# Nanobody swaps against a Burkholderia cupin domain-containing protein

The target was a cupin domain-containing protein from Burkholderia.

Target sequence: MNGKIVTGSIHHANNFKPLTVEEGGWQTLKGNPATQVHDFVNNGTMWCALSTWEACAIRETINNYSSIQVLEGDLTITHGDEVIELTAGGLAFFTPGMEVVFEVKTHMREVFTVFGEFNA

Starting nanobody, numbered sequentially along the chain: QVQLVESGGGVVQPGRSLRLSCAASGSLDRLSIMGWYRQAPGKQRELVASIDSGGDYINYADSVKGRFTISRDNSKNTMYLQMNSLKPEDTAVYYCYAVRLGPSGIVSPKVYRYWGQGTQVTVSS

Predicted starting complex, target first:
């Protein structure tokens, strides 16, 4: 039912699902990008999940309003001339149309939220 | 890859009920939304009902609220639409659909949509 409070924990450690290359959509710049994901909410307008990444670099186009918080490891974000480095506790927010390079030097665990109209 | 197959359509009199089923096969552990669209002759497809993987977020078109109930049985990989108090305006081809979200990057989603072939529902006196 609409209006239910859904909760989760950034400390959640189980039920992560790997994504294969055919399920991802990034442009690889370095390494072999691989992620595992645990969804908290995935309801056609909001996707909120934990994800982990191994060392890699990717380019992606941001198509939705979104946020991330780095929970562990490192993330470097390049947008135009801006280069931003985040570690645990770092937050970043994105708007549609941004082209961004992400680099994970060691590994990264994050919680992300994306808003959209995914229900056709 | 996901394949969707509908069943349960048919011809019924106004006021009667039908139950549509959508059997899904393939990689189903990433489906975020399943649902039903319908298309009447000469009209655009319209959303009828949708349900998320946990069953927590359910949406209905205004025209079917209180009459139709969507449900999902993940153990059978099947979604259902119980259609009660059917009206002639419910006549349409009903399509099962599913949505899978994958990352197209660290924060960007990629939306994959899958459609069944449709099943005819005809409500006539």
């Amino acid at each position: 039912m609409n209006g239910k409070i859904v909760t989760g924990s950034i400390h959640h450690a189980n039920n992560f699902k790997p994504l294969t290359v055919e399920e991802g959509g990034w442009q690889t710049l370095k390494g072999n990008p691989a992620t595992q994901v645990h969804d908290f909410v995935n309801n056609g307008t909001m996707w909120c999940a934990l994800s982990t990444w191994e060392a890699c670099a990717i380019r992606e186009t941001i198509n939705n309003y979104s946020s991330i918080q780095v929970l562990e490891g490192d993330l470097t974000i390049t947008h135009g001339d801006e280069v931003i480095e985040l570690t645990a506790g770092g937050l970043a927010f994105f708007t549609p149309g941004m082209e961004v390079v992400f680099e994970v030097k060691t590994h990264m665990r994050e919680v992300f939220t994306v808003f959209g109209e995914f229900n056709a | 890859q996901v394949q969707l197959v509908e069943s349960g359509g048919g011809v019924v009199q106004p006021g009667r009920s039908l139950r549509l089923s959508c059997a899904a096969s393939g990689s189903l552990d990433r489906l975020s939304i399943m649902g039903w669209y319908r298309q009447a002759p000469g009209k655009q497809r319209e959303l009828v009902a949708s349900i998320d993987s946990g069953g927590d977020y359910i949406n209905y078109a205004d025209s079917v609220k209180g009459r139709f109930t969507i449900s999902r049985d993940n153990s059978k990989n099947t979604m259902y639409l119980q259609m009660n108090s059917l009206k002639p305006e419910d006549t349409a081809v009903y399509y099962c659909y599913a949505v899978r979200l994958g990352p197209s990057g660290i924060v960007s989603p990629k939306v994959y949509r899958y459609w069944g072939q449709g099943t005819q529902v005809t409500v006539s006196s």

All structures and binding outcomes here are in silico predictions from a model of the interface, not measurements.

## Positions across the three CDRs

The first mutant combined S104->V and G105->N in CDR3 of the starting nanobody, which had no reliably placed contacts. Predicted binding fell below this baseline. The mutant's placement was also uncertain, so contacts could not explain the decline.

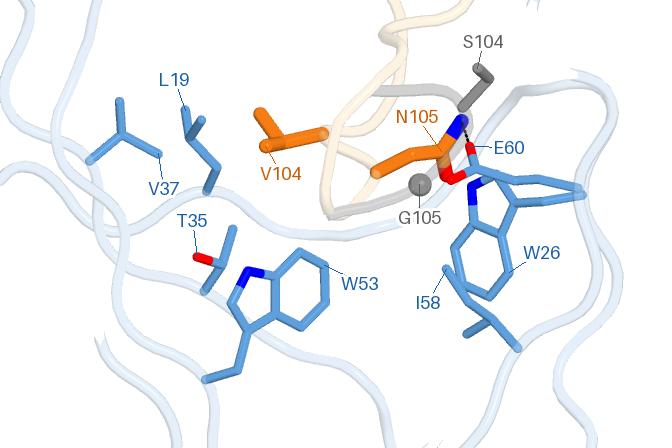
S104->V and G105->N near target L19, W26 and W53, with the old binder overlaid on the new pose (old side chains gray, new orange, target residues blue). These views use one predicted model apiece and draw its polar contacts as dashes; only those that persist from model to model count as bonds in the text.

D29->G removed an acidic CDR1 side chain with no established partner. Checked in silico, it looked like a downgrade. The binding mode remained unresolved, and the starting sequence was kept.

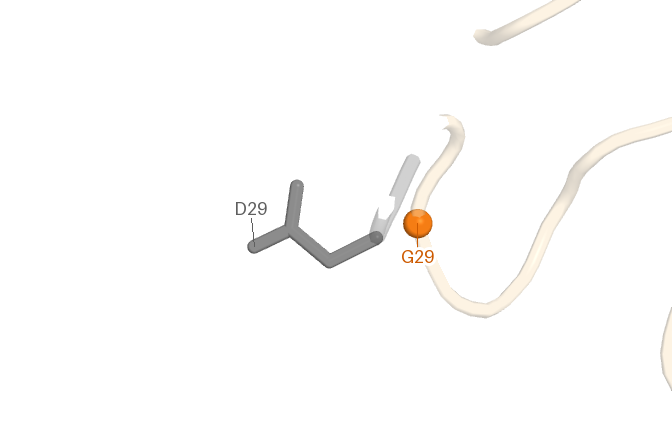
D29->G, with the old binder overlaid on the new pose and no target residue near enough to draw.

V99->M lengthened a CDR3 residue that likewise had no assignable contacts. Predicted binding improved, and the mutant became the baseline. The nanobody now had a defined pose, with M99 against target F118. The longer, flexible side chain probably reached an aromatic surface that valine could not.

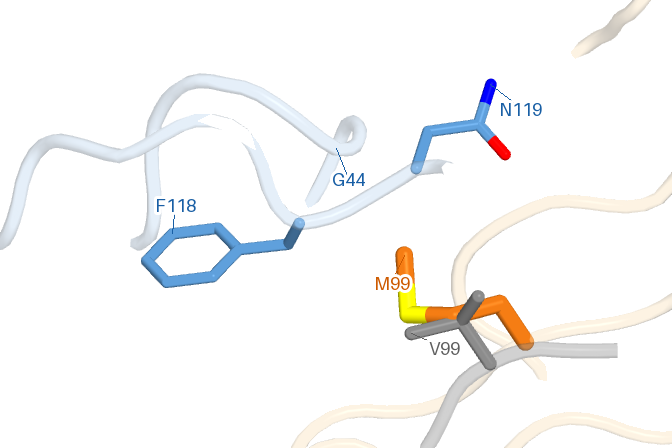
V99->M beside target G44, F118 and N119.

D56->L in CDR2 was paired with G102->V in CDR3. D56 had rested on target V6, while G102 had only grazed target W47. The prediction placed the pair above the baseline, and both swaps were carried forward. L56 lay against target K4 and V102 against target L19. Binder Y37 and Y97 gained contacts with target A120, and R100 formed a salt bridge with target E23, although binder S108 and Y112 each lost a hydrogen bond. Added nonpolar contact may have helped, but neither swap was tested alone.

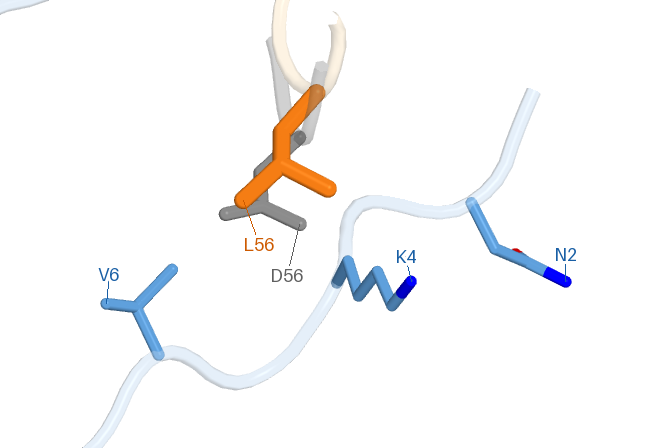
D56->L near target N2, K4 and V6.

## The body of CDR3 and its neighboring loops

L101->I altered a CDR3 leucine that sat against target W47 and F118. The computed result was a downgrade. I101 kept both partners and added target N42, but binder Y37 and Y97 lost their hydrogen bonds to the backbone of target A120, and Y97 its packing there. Branching closer to the backbone may have shifted the loop.

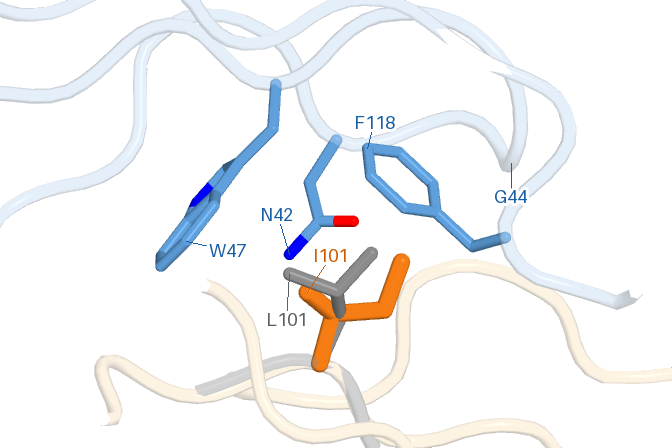
L101->I among target N42, W47 and F118.

The next mutant introduced three aromatics: I33->Y in CDR1, and L101->F and I106->F in CDR3. I33 had contacted target N43, and L101 target W47 and F118. I106 had nestled among target W53, F102 and M108, its backbone hydrogen-bonded to target E60. Predicted binding suffered severely, and no credible pose remained. Crowding was a plausible cause, though it could not be assigned to one ring.

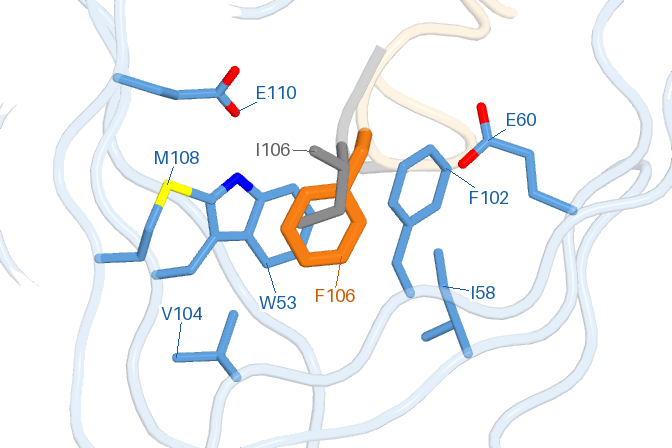
I106->F with target W53, E60, F102 and M108.

I33->S and R100->K changed the CDR1 contact with target N43 and the CDR3 salt bridge to target E23. The modelled mutant ranked below the baseline. S33 only brushed target N43 and N119, and K100 found no stable partner despite retaining the charge. Binder Y97 lost its hold on target A120 and S104 its bond to target G24, while S108 gained one to target T61. Either reduced CDR1 packing or lysine's shorter reach could have been responsible.

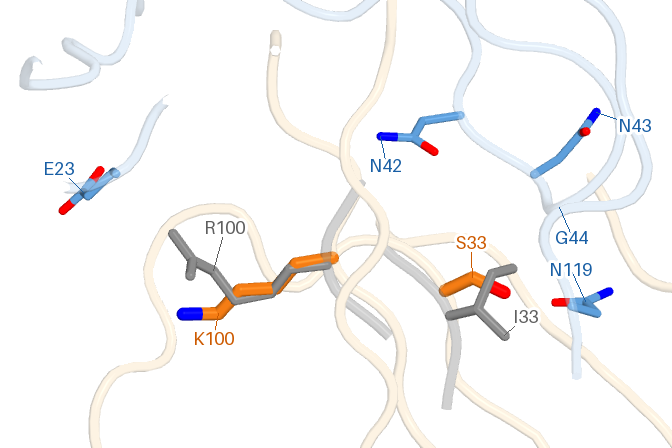
I33->S and R100->K near target E23, N43 and N119.

D52->E in CDR2 accompanied V102->F and V107->L in CDR3. D52 had skimmed target N42, and V102 had rested on target L19. V107 had contacted target I68, F94 and F102, with a backbone bond to target E60. In silico, this was a large downgrade. E52 remained peripheral, binder F102 lay on target E22 instead of L19, and L107 added target I62, S66 and F112. Binder Y57, S108 and Y112 gained contacts, but L56 left target K4, and Y37 and Y97 lost their bonds to target A120. The three larger side chains may together have displaced the binder, so that the extra contacts did not compensate.

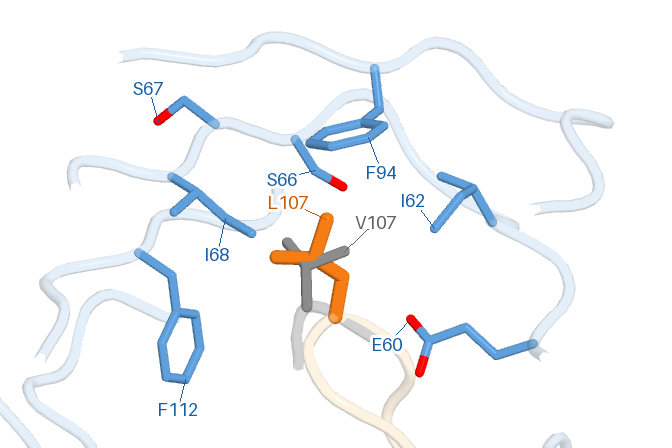
V107->L among target I62, S66, I68, F94 and F112.

Y97->F and I106->S were combined in CDR3. Y97 had both touched and hydrogen-bonded to target A120, while I106 had occupied the site lined by target W53, F102 and M108. Expected binding suffered badly, and the nanobody could no longer be placed reliably. Removing the tyrosine hydroxyl, putting a small polar residue in a hydrophobic site, or both could account for this.

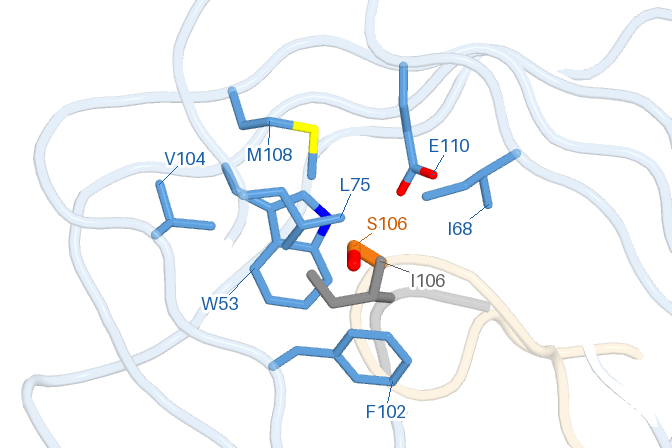
I106->S with target W53, L75, F102 and M108.

L101->Q and V111->F changed the CDR3 leucine against target W47 and F118 and a valine at the edge of target F118. The prediction put this mutant far below the baseline. Its pose was undefined. A polar amide probably suited the aromatic patch poorly, although the added bulk at binder position 111 may also have interfered.

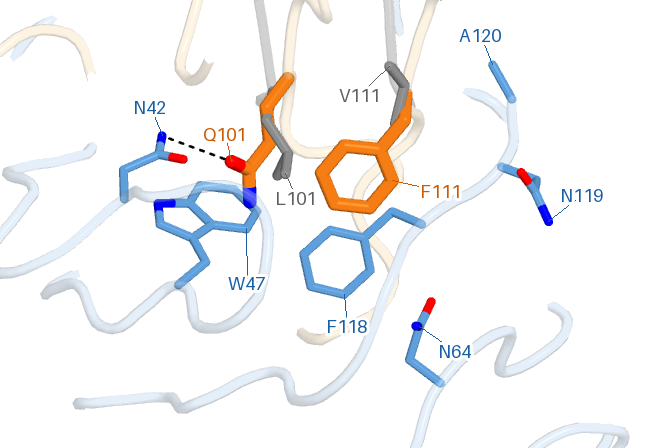
L101->Q and V111->F near target W47, N64 and F118.

## CDR3 positions 104 to 110 and the CDR1 edge

S108->T added a methyl group to a CDR3 serine that bonded to target E60 through both backbone and side chain. Checked in silico, it looked like a wash and was not retained. T108 preserved both bonds, packed against E60 and added a bond to the backbone of target T61, while binder P109 lost contact with target N64. Keeping the hydroxyl apparently preserved what mattered.

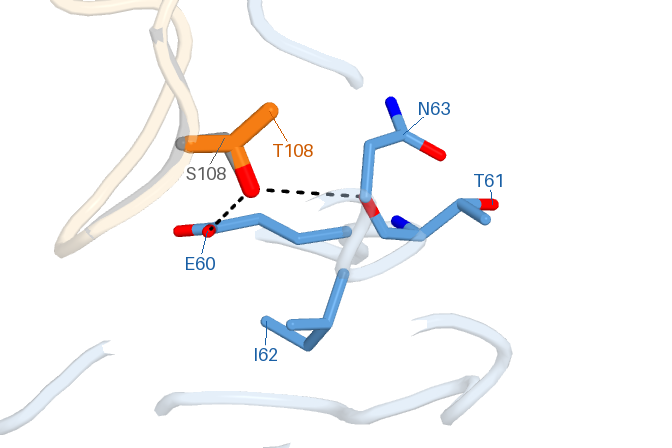
S108->T beside target E60, T61 and I62.

S104->G removed a CDR3 side chain that had hydrogen-bonded to the backbone of target G24. Predicted binding improved, making this the new baseline. G104 made only light contact with target G24, W26 and E60. However, the backbone of binder P103 now bonded to target W26, S108 bonded to the backbone of target T61, and binder I58 reached target M1. Glycine's conformational freedom probably let the loop settle more closely.

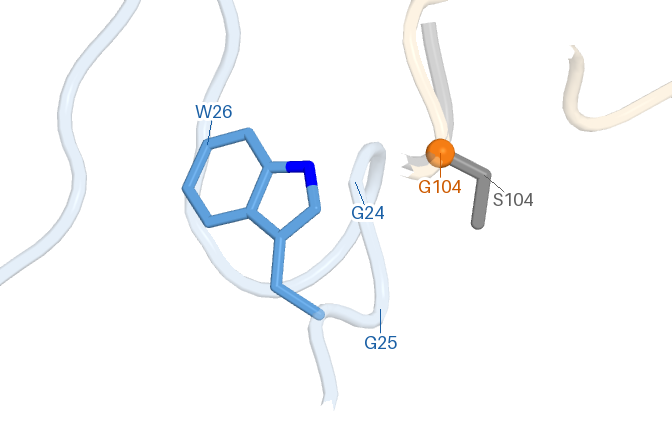
S104->G beside target G24, G25 and W26.

S108->G removed the CDR3 hydroxyl from a residue now bonded to both target E60 and T61. The model placed the mutant far below the baseline. G108 retained only the backbone bond to E60, and binder I58 lost target M1. Together with the tolerated threonine, this suggested that the hydroxyl anchored the loop, though excess flexibility may also have contributed.

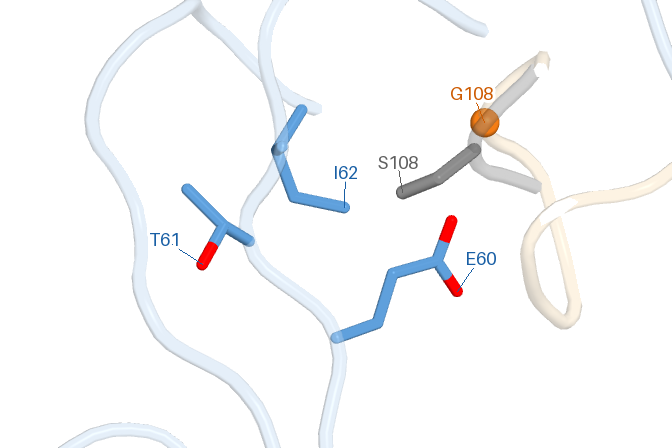
S108->G beside target E60, T61 and I62.

K110->R replaced a CDR3 lysine that hovered over target E22 through G25. The computed outcome was essentially a tie, and the baseline stayed. R110 bonded to the backbone of target E22, E23 and G24 and lay against G24. These bonds may only have offset the cost of ordering and desolvating a long side chain.

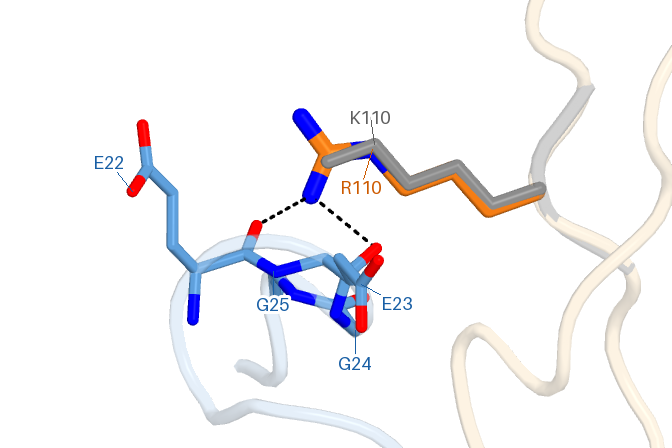
K110->R alongside target E22, E23, G24 and G25.

S32->D and I33->V in CDR1 were combined with K110->R. S32 had touched and hydrogen-bonded to target N42, I33 had contacted target N43 and G44, and K110 had loosely approached target E22 through G25. Predicted binding improved, and all three swaps were kept. D32 maintained the N42 contacts despite the nearby like charge of target D39, V33 retained only N43, and R110 bonded to the backbone of target E22 and E23. Binder R30 lost target K17. Because K110->R alone had been neutral, the gain probably involved CDR1, but the contacts did not explain it.

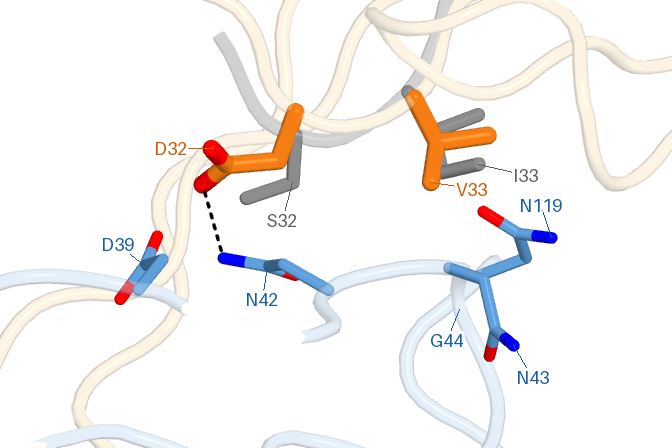
S32->D and I33->V near target D39, N42 and N43.

## The complete interface

This last mutant was the best overall, with a confidently modelled interface and far better predicted binding than the start. It carried S32->D, I33->V, D56->L, V99->M, G102->V, S104->G and K110->R.

Final sequence: QVQLVESGGGVVQPGRSLRLSCAASGSLDRLDVMGWYRQAPGKQRELVASIDSGGLYINYADSVKGRFTISRDNSKNTMYLQMNSLKPEDTAVYYCYAMRLVPGGIVSPRVYRYWGQGTQVTVSS

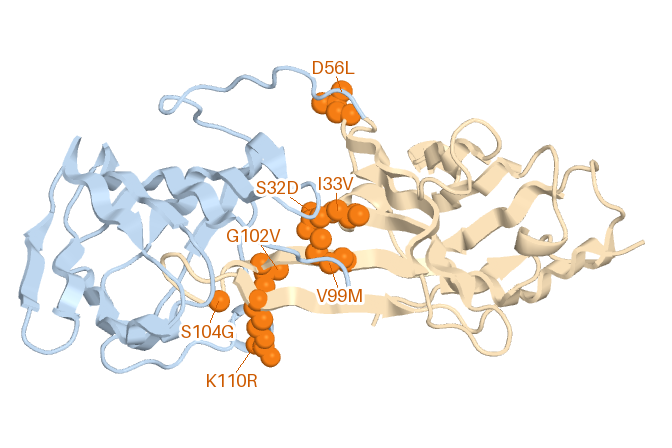
The final complex, with the target pale blue, the binder pale orange and side chains that differ from the start as orange spheres.

The predictions favored an interface carried mainly by CDR3, with nonpolar side chains of fitting size. Binder M99, L101 and P109 covered target F118, the latter two also meeting W47, while V102 and P103 lay on target L19. Binder I106 and V107 occupied the hydrophobic surface formed by target W53, I68, L75, F94, F102 and M108.

Around this core, the predictions favored glycine at binder position 104 and serine or threonine at 108, facing target E60 and T61. The better designs also kept R100 opposite target E23 and Y97 against target A120. At the CDR1 edge, binder D32 and V33 met target N42 and N43.

The predictions disfavored removing the hydroxyl at binder position 108 or reshaping L101, even to isoleucine. Mutants that put aromatic rings at 101, 102 or 106, or polar residues at 101 or 106, fared much worse, although each included other swaps. Extra contacts alone did not ensure better predicted binding, particularly when the bonds to target A120 were lost.